# Redesigning a Minibinder Against a Putative HD Phosphohydrolase Family Protein

Our target is a putative HD phosphohydrolase family protein, and the sequence shown may be one domain of it.

Target: MRQMLAALATRGVLTPALALAVWGHDLVYDPRAADNEARSAEVFGAWLAAQGADPALREQVTALILATRHTDPPHTCEEALLVDADLSILGASTSAFDAYDRAIRQEYAHVPWPLYREGRRRVLEGFLERGILYHTPEFALLDVPARLNLRRALQKLH

Starting binder: QSFKELIIKFAKKVLDIIKHTSDEEEILEKLRELFEEFLKFMDNSDSSESSSYYRRFGRKFFRYFFHGNPSSSSSSSSSDFDFDQ

The two are predicted to dock like this:
Amino acid sequence: MRQMLAALATRGVLTPALALAVWGHDLVYDPRAADNEARSAEVFGAWLAAQGADPALREQVTALILATRHTDPPHTCEEALLVDADLSILGASTSAFDAYDRAIRQEYAHVPWPLYREGRRRVLEGFLERGILYHTPEFALLDVPARLNLRRALQKLH
Amino acid sequence: QSFKELIIKFAKKVLDIIKHTSDEEEILEKLRELFEEFLKFMDNSDSSESSSYYRRFGRKFFRYFFHGNPSSSSSSSSSDFDFDQ
Repeated sequence: MRQMLAALATRGVLTPALALAVWGHDLVYDPRAADNEARSAEVFGAWLAAQGADPALREQVTALILATRHTDPPHTCEEALLVDADLSILGASTSAFDAYDRAIRQEYAHVPWPLYREGRRRVLEGFLERGILYHTPEFALLDVPARLNLRRALQKLH
Repeated sequence: QSFKELIIKFAKKVLDIIKHTSDEEEILEKLRELFEEFLKFMDNSDSSESSSYYRRFGRKFFRYFFHGNPSSSSSSSSSDFDFDQ
């Protein structure tokens, strides 16, 4: 969440709806669940309603949280900004990306290397196969660094 | 202070800004100030939040591979694998 907020703020595009969505999208987190974003949108949306938030704002924030599933193309500029901010770690400095890459391996330390290697390779190749990694001009400068980071991570999987 | 309490604390402050400020430029300035306050709070807190972010982000995409697809919570087929609770 700190990374996403900083990415939006430093680019001058942080709005009330985006800030609420960033804080709300991690509210429900079960590492074994596939519906964390939908559950977060439901729980946080109900809380916003209880606070008397404008219905338009509640709907906007709910849609933004659901966009962090990365299952559908973003439908609005704010959704595209949030999706790009969520992927901003891919285009980070070499040291920040390598820390991220090590943290992923550590999370899956219980997975045998051959299985981890295959799974990780497929994820990284999936990103590289995209014609577009970043949907917005505000994040476009991350494309080249992100592809370099992804290729370097793939080479380490040998 | 718990992670959920932190979320609610700053979310309430955003709603308060919107409630008491109608000028868009002033809202954005107050939001920027609030984000600076959040950064100071995070710098005074346990630095493990950055590591937690990387794990959550990686797990989101990596689960897509290990659980077959993101359209289902059918982790029951791999529950012995993911059973670490």

Everything here is computed, not measured: a model generates each interface, and the binding effect is predicted by scoring that model.

## L31Y, Y53F and R63A

We open with three edits, L31Y, Y53F and R63A, and with them the interface with the target is predicted to become weaker. The starting design stays as the baseline. There, the binder's Leu31, on helix 2, sits against the target's Leu14, Thr15 and Pro16. Tyr53, on helix 3, touches Gln3 and Met4 and hydrogen-bonds to the backbone of Asp86, while Arg63 rests on Ala34. The model can't place the new residues reliably, so there are no new contacts to read. One possibility is that tyrosine is too bulky for leucine's spot, but three edits moved together.

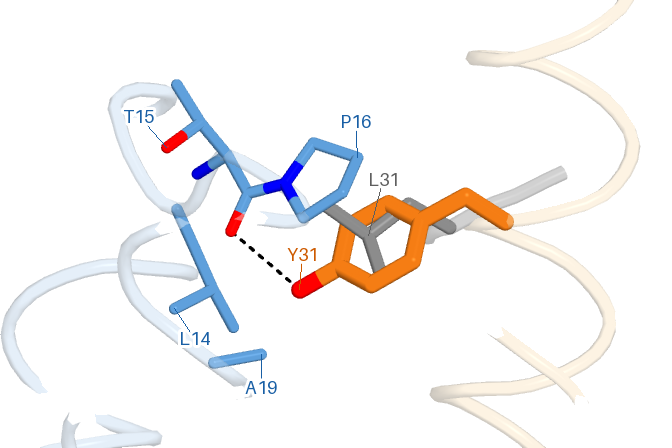
Close-up of L31Y, with the old side chain gray, the new one orange, and the target's Leu14, Thr15, Pro16 and Ala19 blue. In every panel, a dashed line is a polar contact in that particular model; the text goes by what most predictions agree on, which may be fewer bonds.

## F61I and F83W

The binder is now altered by F61I and F83W, and its modelled grip on the target is loosened. The baseline holds. Phe61, on helix 3, had been packed among the target's His70, Leu87, Val123 and Phe127. Isoleucine there only grazes Tyr100. Out in the C-terminal loop, Trp83 picks up Val111 and Leu115, and the whole pose shifts, bringing Lys60 a hydrogen bond to His25 and Tyr64 a contact with His70. Those gains don't appear to compensate. A likely reason is that isoleucine lacks the flat aromatic ring that filled this greasy pocket.

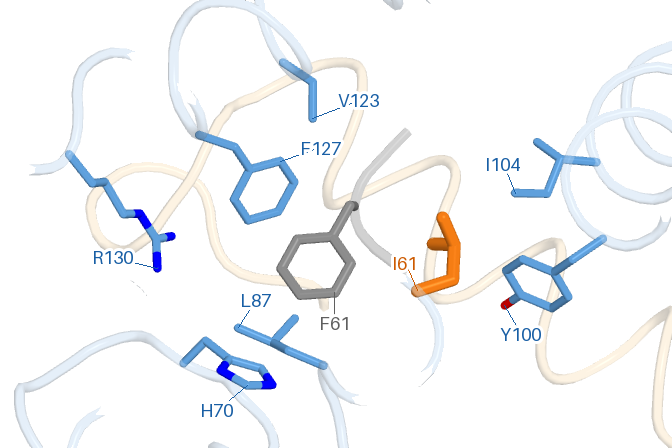
Close-up of F61I, with the target's His70, Leu87, Tyr100, Ile104, Val123, Phe127 and Arg130.

## I8L and Y64N

Introduced into this binder, I8L and Y64N improve predicted binding to the target. Both carry forward into a new baseline. Ile8, on helix 1, touched only the target's Trp47. Leu8 reaches Leu27 and Phe44 as well, and nearby Lys12 adds Gln51. Residue 64, on helix 3, has no steady target contact before or after. Perhaps leucine's differently branched side chain simply fits this hydrophobic patch better, though the round doesn't separate the two edits.

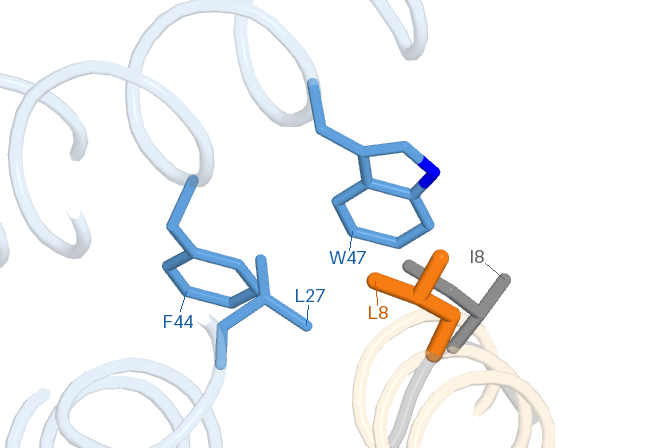
Close-up of I8L, with the target's Leu27, Phe44 and Trp47.

## F10P and A11K

With F10P and A11K, the interface is expected to become much weaker. The baseline stays put. These neighbors sit mid-helix 1, where Phe10 covers the target's Trp23 and Ala11 nestles against Phe44 and Trp47. Neither replacement gets a trustworthy placement. Proline is a well-known helix breaker, and lysine brings a charge to an aromatic surface, so either could plausibly do the damage. We can't say which does.

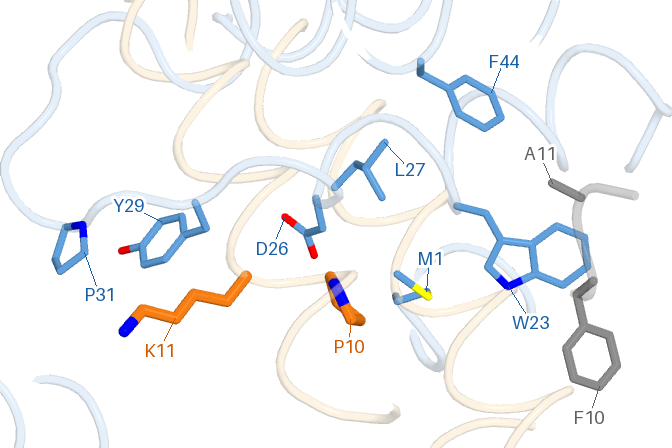
Close-up of F10P and A11K, the variant laid onto the earlier design's pose, with the target's Met1, Trp23, Asp26, Leu27, Tyr29, Pro31 and Phe44.

## F3W, K60R and D80N

Next the binder is altered by F3W, K60R and D80N, and its predicted grip stays about as it was. Nothing carries forward. Trp3 keeps Phe3's contact with the target's Met1, and residue 80 has no steady contact either way. The action is at 60, on helix 3. Lysine bonds to the backbone of Thr68 and forms a salt bridge with Asp86. Arginine gives up the first, keeps the second, and adds a salt bridge to Asp26, a hydrogen bond to His25 and contact with Glu37. Elsewhere, Tyr54 loses Ala99 and Phe65 loses Val123. My reading is that either positive charge suits this acidic neighborhood.

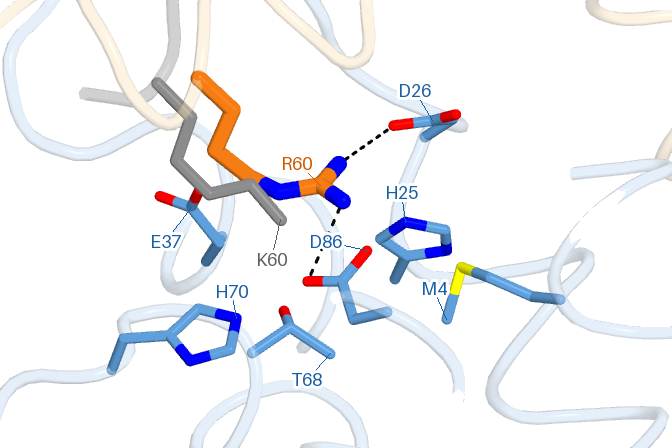
Close-up of K60R, with the target's Met4, His25, Asp26, Glu37, Thr68, His70 and Asp86.

## L15R, R56L and N69R

When introduced into this binder, L15R, R56L and N69R badly impair predicted binding to the target. The baseline remains. Leu15, on helix 1, lies against the target's Trp47, Leu48 and Gln51. Arg56, on helix 3, forms a salt bridge with Asp26 and covers Tyr29. Asn69, in the loop, merely brushes Arg32. No new contact can be modelled with confidence. Still, this round puts a charge where the binder was greasy and removes one where it had an acidic partner, and both are plausible costs.

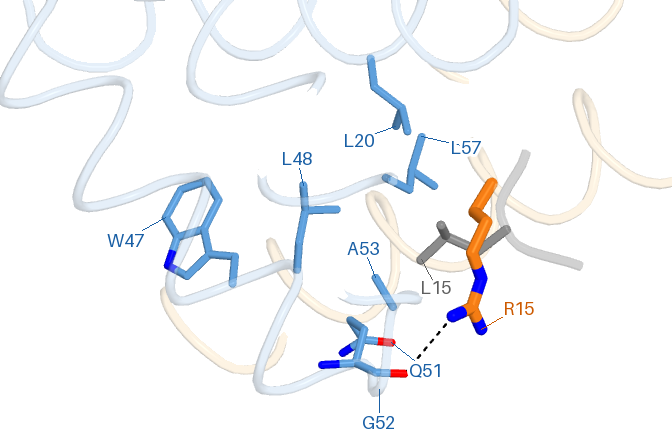
Close-up of L15R, with the target's Leu20, Trp47, Leu48, Gln51, Gly52, Ala53 and Leu57.

## F10D, G58L and F83Y

With F10D, G58L and F83Y, the interface is predicted to become far weaker, and the baseline survives again. We're back at Phe10, the residue covering the target's Trp23. Gly58, on helix 3, sits close to Tyr100 and Ile104 with little real contact, and Phe83 just skims Arg122. The variant has no dependable pose. A negative charge facing tryptophan looks like a poor trade, but a bulkier residue 58 could also be to blame.

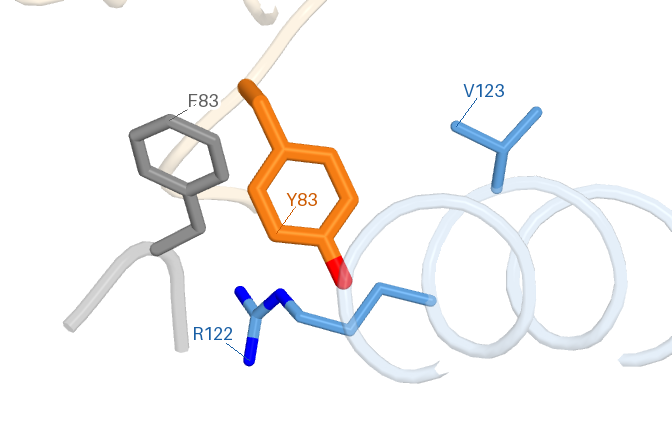
Close-up of F83Y, the variant laid onto the earlier design's pose, with the target's Arg122 and Val123.

## I7K, L39G and F62H

The binder is altered by I7K, L39G and F62H, and its predicted grip is tightened. All three edits join the baseline. On helix 1, Lys7 keeps Ile7's contacts with the target's Met1 and Trp23, then adds Leu27 and a salt bridge with Asp26. On helix 2, Gly39 all but lets go of Arg2, which Phe38 now touches. On helix 3, His62 gives up Ile104, Tyr116 and Gly119 but gains a hydrogen bond to Arg120. The new polar partnerships may outweigh the lost packing, though credit belongs to the set.

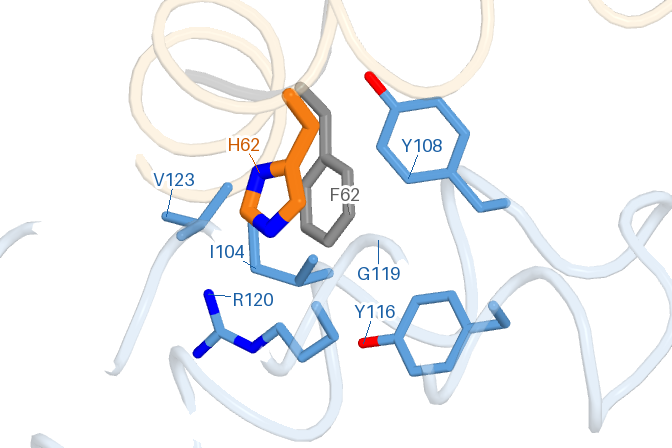
Close-up of F62H, with the target's Ile104, Tyr108, Tyr116, Gly119, Arg120 and Val123.

## F57L and F65E

Introduced together, F57L and F65E improve predicted binding to the target, and both carry forward. Each sits on helix 3. Phe57 spread over the target's Asp86, Leu87, Ile89, Leu90 and Tyr100, whereas Leu57 keeps only Ile89 and Tyr100. Glu65 drops Val123, stays on Gly119 and Arg122, and forms a salt bridge with that arginine. Tyr53's hydrogen bond to the backbone of Asp86 goes, as does Arg63's contact with Ala34. So contacts are lost, yet the prediction improves; the new charge pair is the likeliest reason.

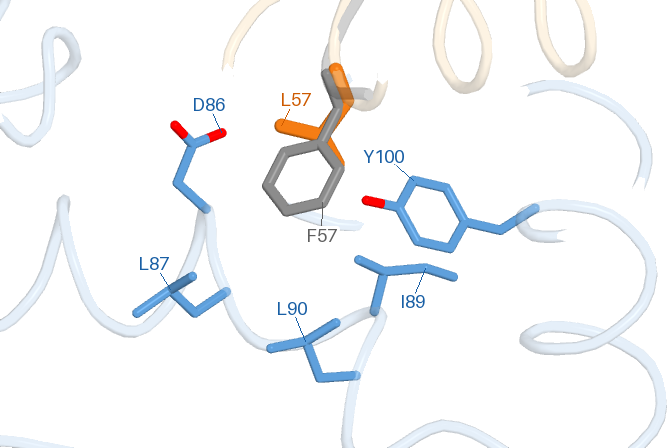
Close-up of F57L, with the target's Asp86, Leu87, Ile89, Leu90 and Tyr100.

## E49D and S75T

With E49D and S75T, the interface is predicted to become neither stronger nor weaker, so the baseline is unchanged. Asp49, near the start of helix 3, grazes the target's Met1 and Arg2, where Glu49 had no steady contact. Thr75, in the loop, loses Ser75's faint touch on Arg32. Arg56 gains a hydrogen bond to the backbone of Asp26, and Lys60 a salt bridge with Glu37. Both edits are small and sit at the margins, which fits the flat result.

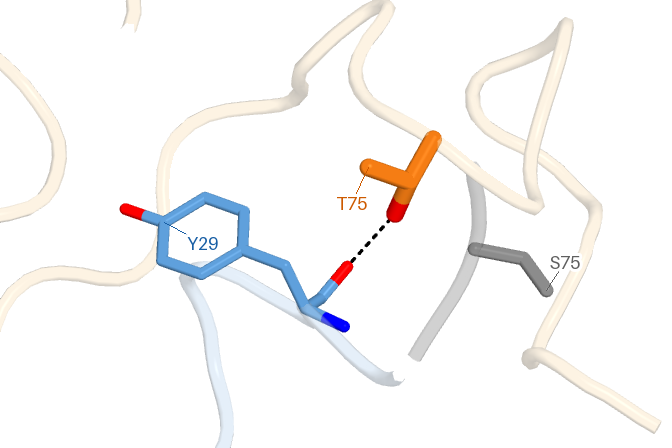
Close-up of S75T, the old binder laid onto the new pose, with the target's Tyr29.

## R59F and S72Y

The binder is altered by R59F and S72Y, and its predicted grip is loosened. The baseline stands. Arg59, on helix 3, is busy: it forms a salt bridge with the target's Glu107, hydrogen-bonds to Tyr29 and to the backbone of Pro31, and lies along Pro31, Glu107 and Tyr108. Phe59 keeps that packing but none of the polar bonds. In the loop, Tyr72 gains His110, Val111 and Leu115, while Gly68 and Pro70 lose His110. Losing the positive charge beside Glu107 probably hurts.

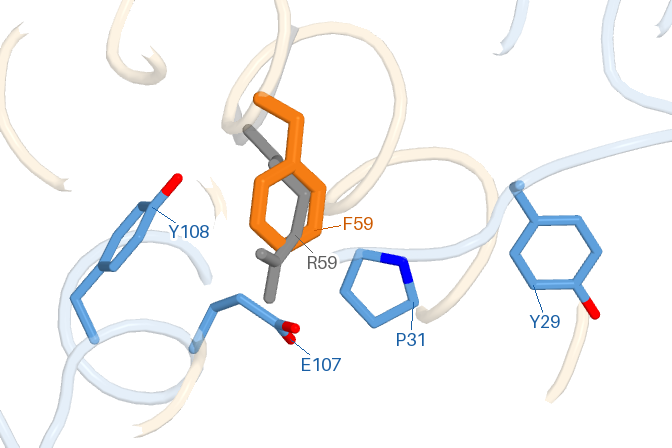
Close-up of R59F, with the target's Tyr29, Pro31, Glu107 and Tyr108.

## H62F and S71N

H62F and S71N, introduced into this binder, impair predicted binding to the target, and neither is kept. This round puts phenylalanine back at 62. It recovers the target's Tyr116 and Gly119 but loses Ile104 and the hydrogen bond to Arg120. Residue 71 has no steady contact before or after. Around them, Tyr54 loses Ala99, Leu57 loses Ile89, and Phe66 loses Gly119, while Lys60 gains a salt bridge with Glu37. It seems that a polar partner for Arg120 is worth more here than extra greasy surface.

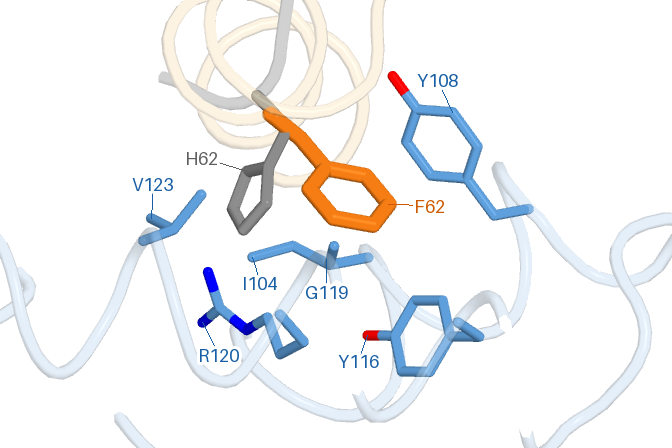
Close-up of H62F, with the target's Ile104, Tyr108, Tyr116, Gly119, Arg120 and Val123.

## L8Q and R59Q

With L8Q and R59Q, the interface is expected to become weaker, and the baseline holds. Gln8 keeps the target's Trp47 but loses Leu27 and Phe44. Gln59 still touches Tyr29 and Pro31 and hydrogen-bonds to the backbones of Pro31 and Ala33, but its salt bridge with Glu107 is gone. A polar group in a greasy patch and a missing charge both look costly, and the round can't rank them.

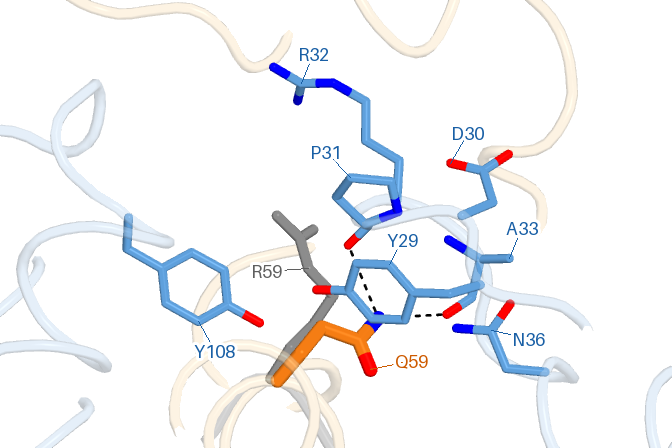
Close-up of R59Q, with the target's Tyr29, Asp30, Pro31, Arg32, Ala33, Asn36 and Tyr108.

## L28K and S75E

The binder is altered by L28K and S75E, and its predicted grip is kept about as it was. The baseline doesn't move. Leu28, on helix 2, only skirts the target's Leu14, Thr15 and Pro16, and Lys28 only skirts Gly12. Glu75 has no steady contact. Leu34 gains Trp23, while Gly68 and Pro70 lose His110. Position 28 seems to sit at the rim, where a charge costs little.

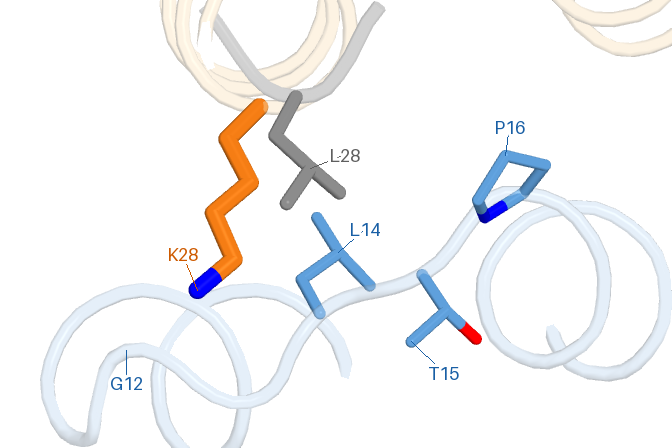
Close-up of L28K, with the target's Gly12, Leu14, Thr15 and Pro16.

## K7N and N69G

K7N and N69G, introduced together, have next to no predicted effect on binding to the target, and the baseline stays. Asn7 holds on to Met1, Trp23 and Leu27. It swaps the salt bridge with Asp26 for a hydrogen bond to the same residue, plus another to the backbone of Trp23. Gly69 bonds to His110 through its own backbone, as Gly68's bond there disappears. Asparagine, it appears, can satisfy Asp26 without a charge.

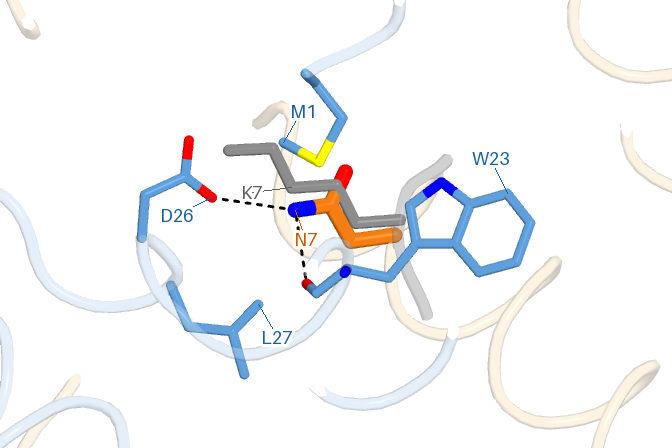
Close-up of K7N, with the target's Met1, Trp23, Asp26 and Leu27.

## L57A and G58D

With L57A and G58D, the interface is predicted to become weaker, and neither edit is kept. Ala57 loses the target's Ile89 and Tyr100, barely reaching Asp86. Asp58 does well on paper, with a salt bridge to Arg120 and a hydrogen bond to Tyr100. Meanwhile Tyr53 loses Met4, and Arg59 loses Tyr108 and its bond to the backbone of Pro31. Alanine is probably too small to fill leucine's place.

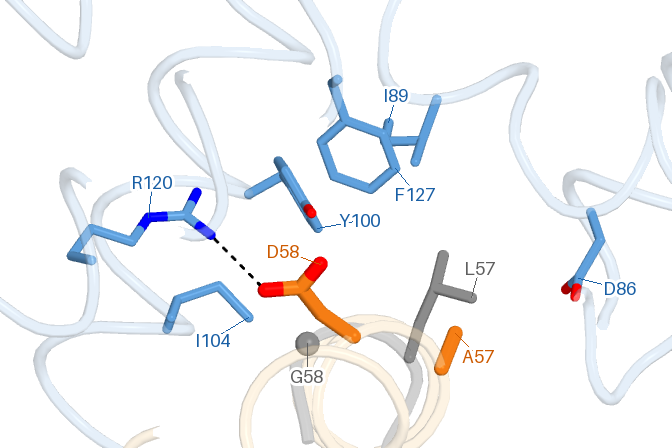
Close-up of L57A and G58D, with the target's Asp86, Ile89, Tyr100, Ile104, Arg120 and Phe127.

## R56E, R59M and E65K

The binder is altered by R56E, R59M and E65K, and its predicted grip is loosened. The baseline stays. Glu56 puts a negative charge near the target's Asp26, where arginine had a salt bridge. Met59 keeps the packing on Pro31, Glu107 and Tyr108 but loses every polar bond. Lys65 trades Gly119 and the salt bridge with Arg122 for contact with Val123. All three edits discard a favorable charge pairing, which is the natural suspect.

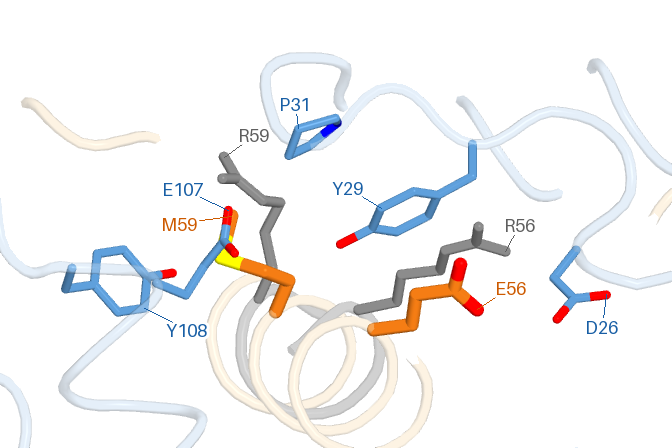
Close-up of R56E and R59M, with the target's Asp26, Tyr29, Pro31, Glu107 and Tyr108.

## The design we end with

The best design carries I7K, I8L, L39G, F57L, F62H, Y64N and F65E, and is predicted to bind far better than the start.

Final binder: QSFKELKLKFAKKVLDIIKHTSDEEEILEKLRELFEEFGKFMDNSDSSESSSYYRRLGRKFHRNEFHGNPSSSSSSSSSDFDFDQ

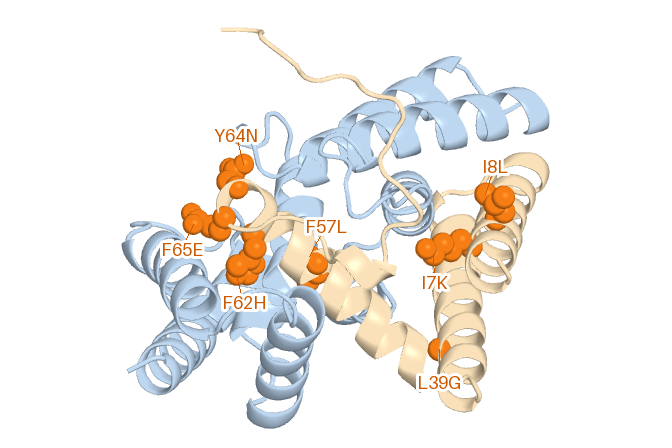
The whole final complex, target pale blue and binder pale orange, with the side chains that differ from the start as orange spheres.

## What this target wants from a binder

The predictions favor a greasy helix 1 with one polar edge. Positions 8, 10, 11 and 15 meet the target's Leu27, Trp23, Phe44, Trp47 and Leu48, and want hydrophobic side chains: leucine at 8 and 15, phenylalanine at 10, small alanine at 11. Every polar or charged replacement there sits in a losing round, as does proline at 10, though always with company. Position 7, beside Asp26, takes lysine or asparagine.

Helix 3 wants charges matched to the target's. Arginine at 56 faces Asp26, and arginine at 59 faces Glu107; phenylalanine, glutamine and methionine at 59 all appear in weaker variants. Glutamate at 65 suits Arg122, and histidine at 62 beats phenylalanine in both directions, each time alongside other edits. Position 60 accepts lysine or arginine. Between them, 57 favors leucine over phenylalanine or alanine, and 61 favors phenylalanine over isoleucine.

On helix 2, leucine at 31 looks safer than tyrosine. What to avoid, then, is charge against the tryptophans, lost or reversed charge pairs, and side chains that are too small for their pocket. The rim, such as 28 and 75, is forgiving, so effort is better spent elsewhere.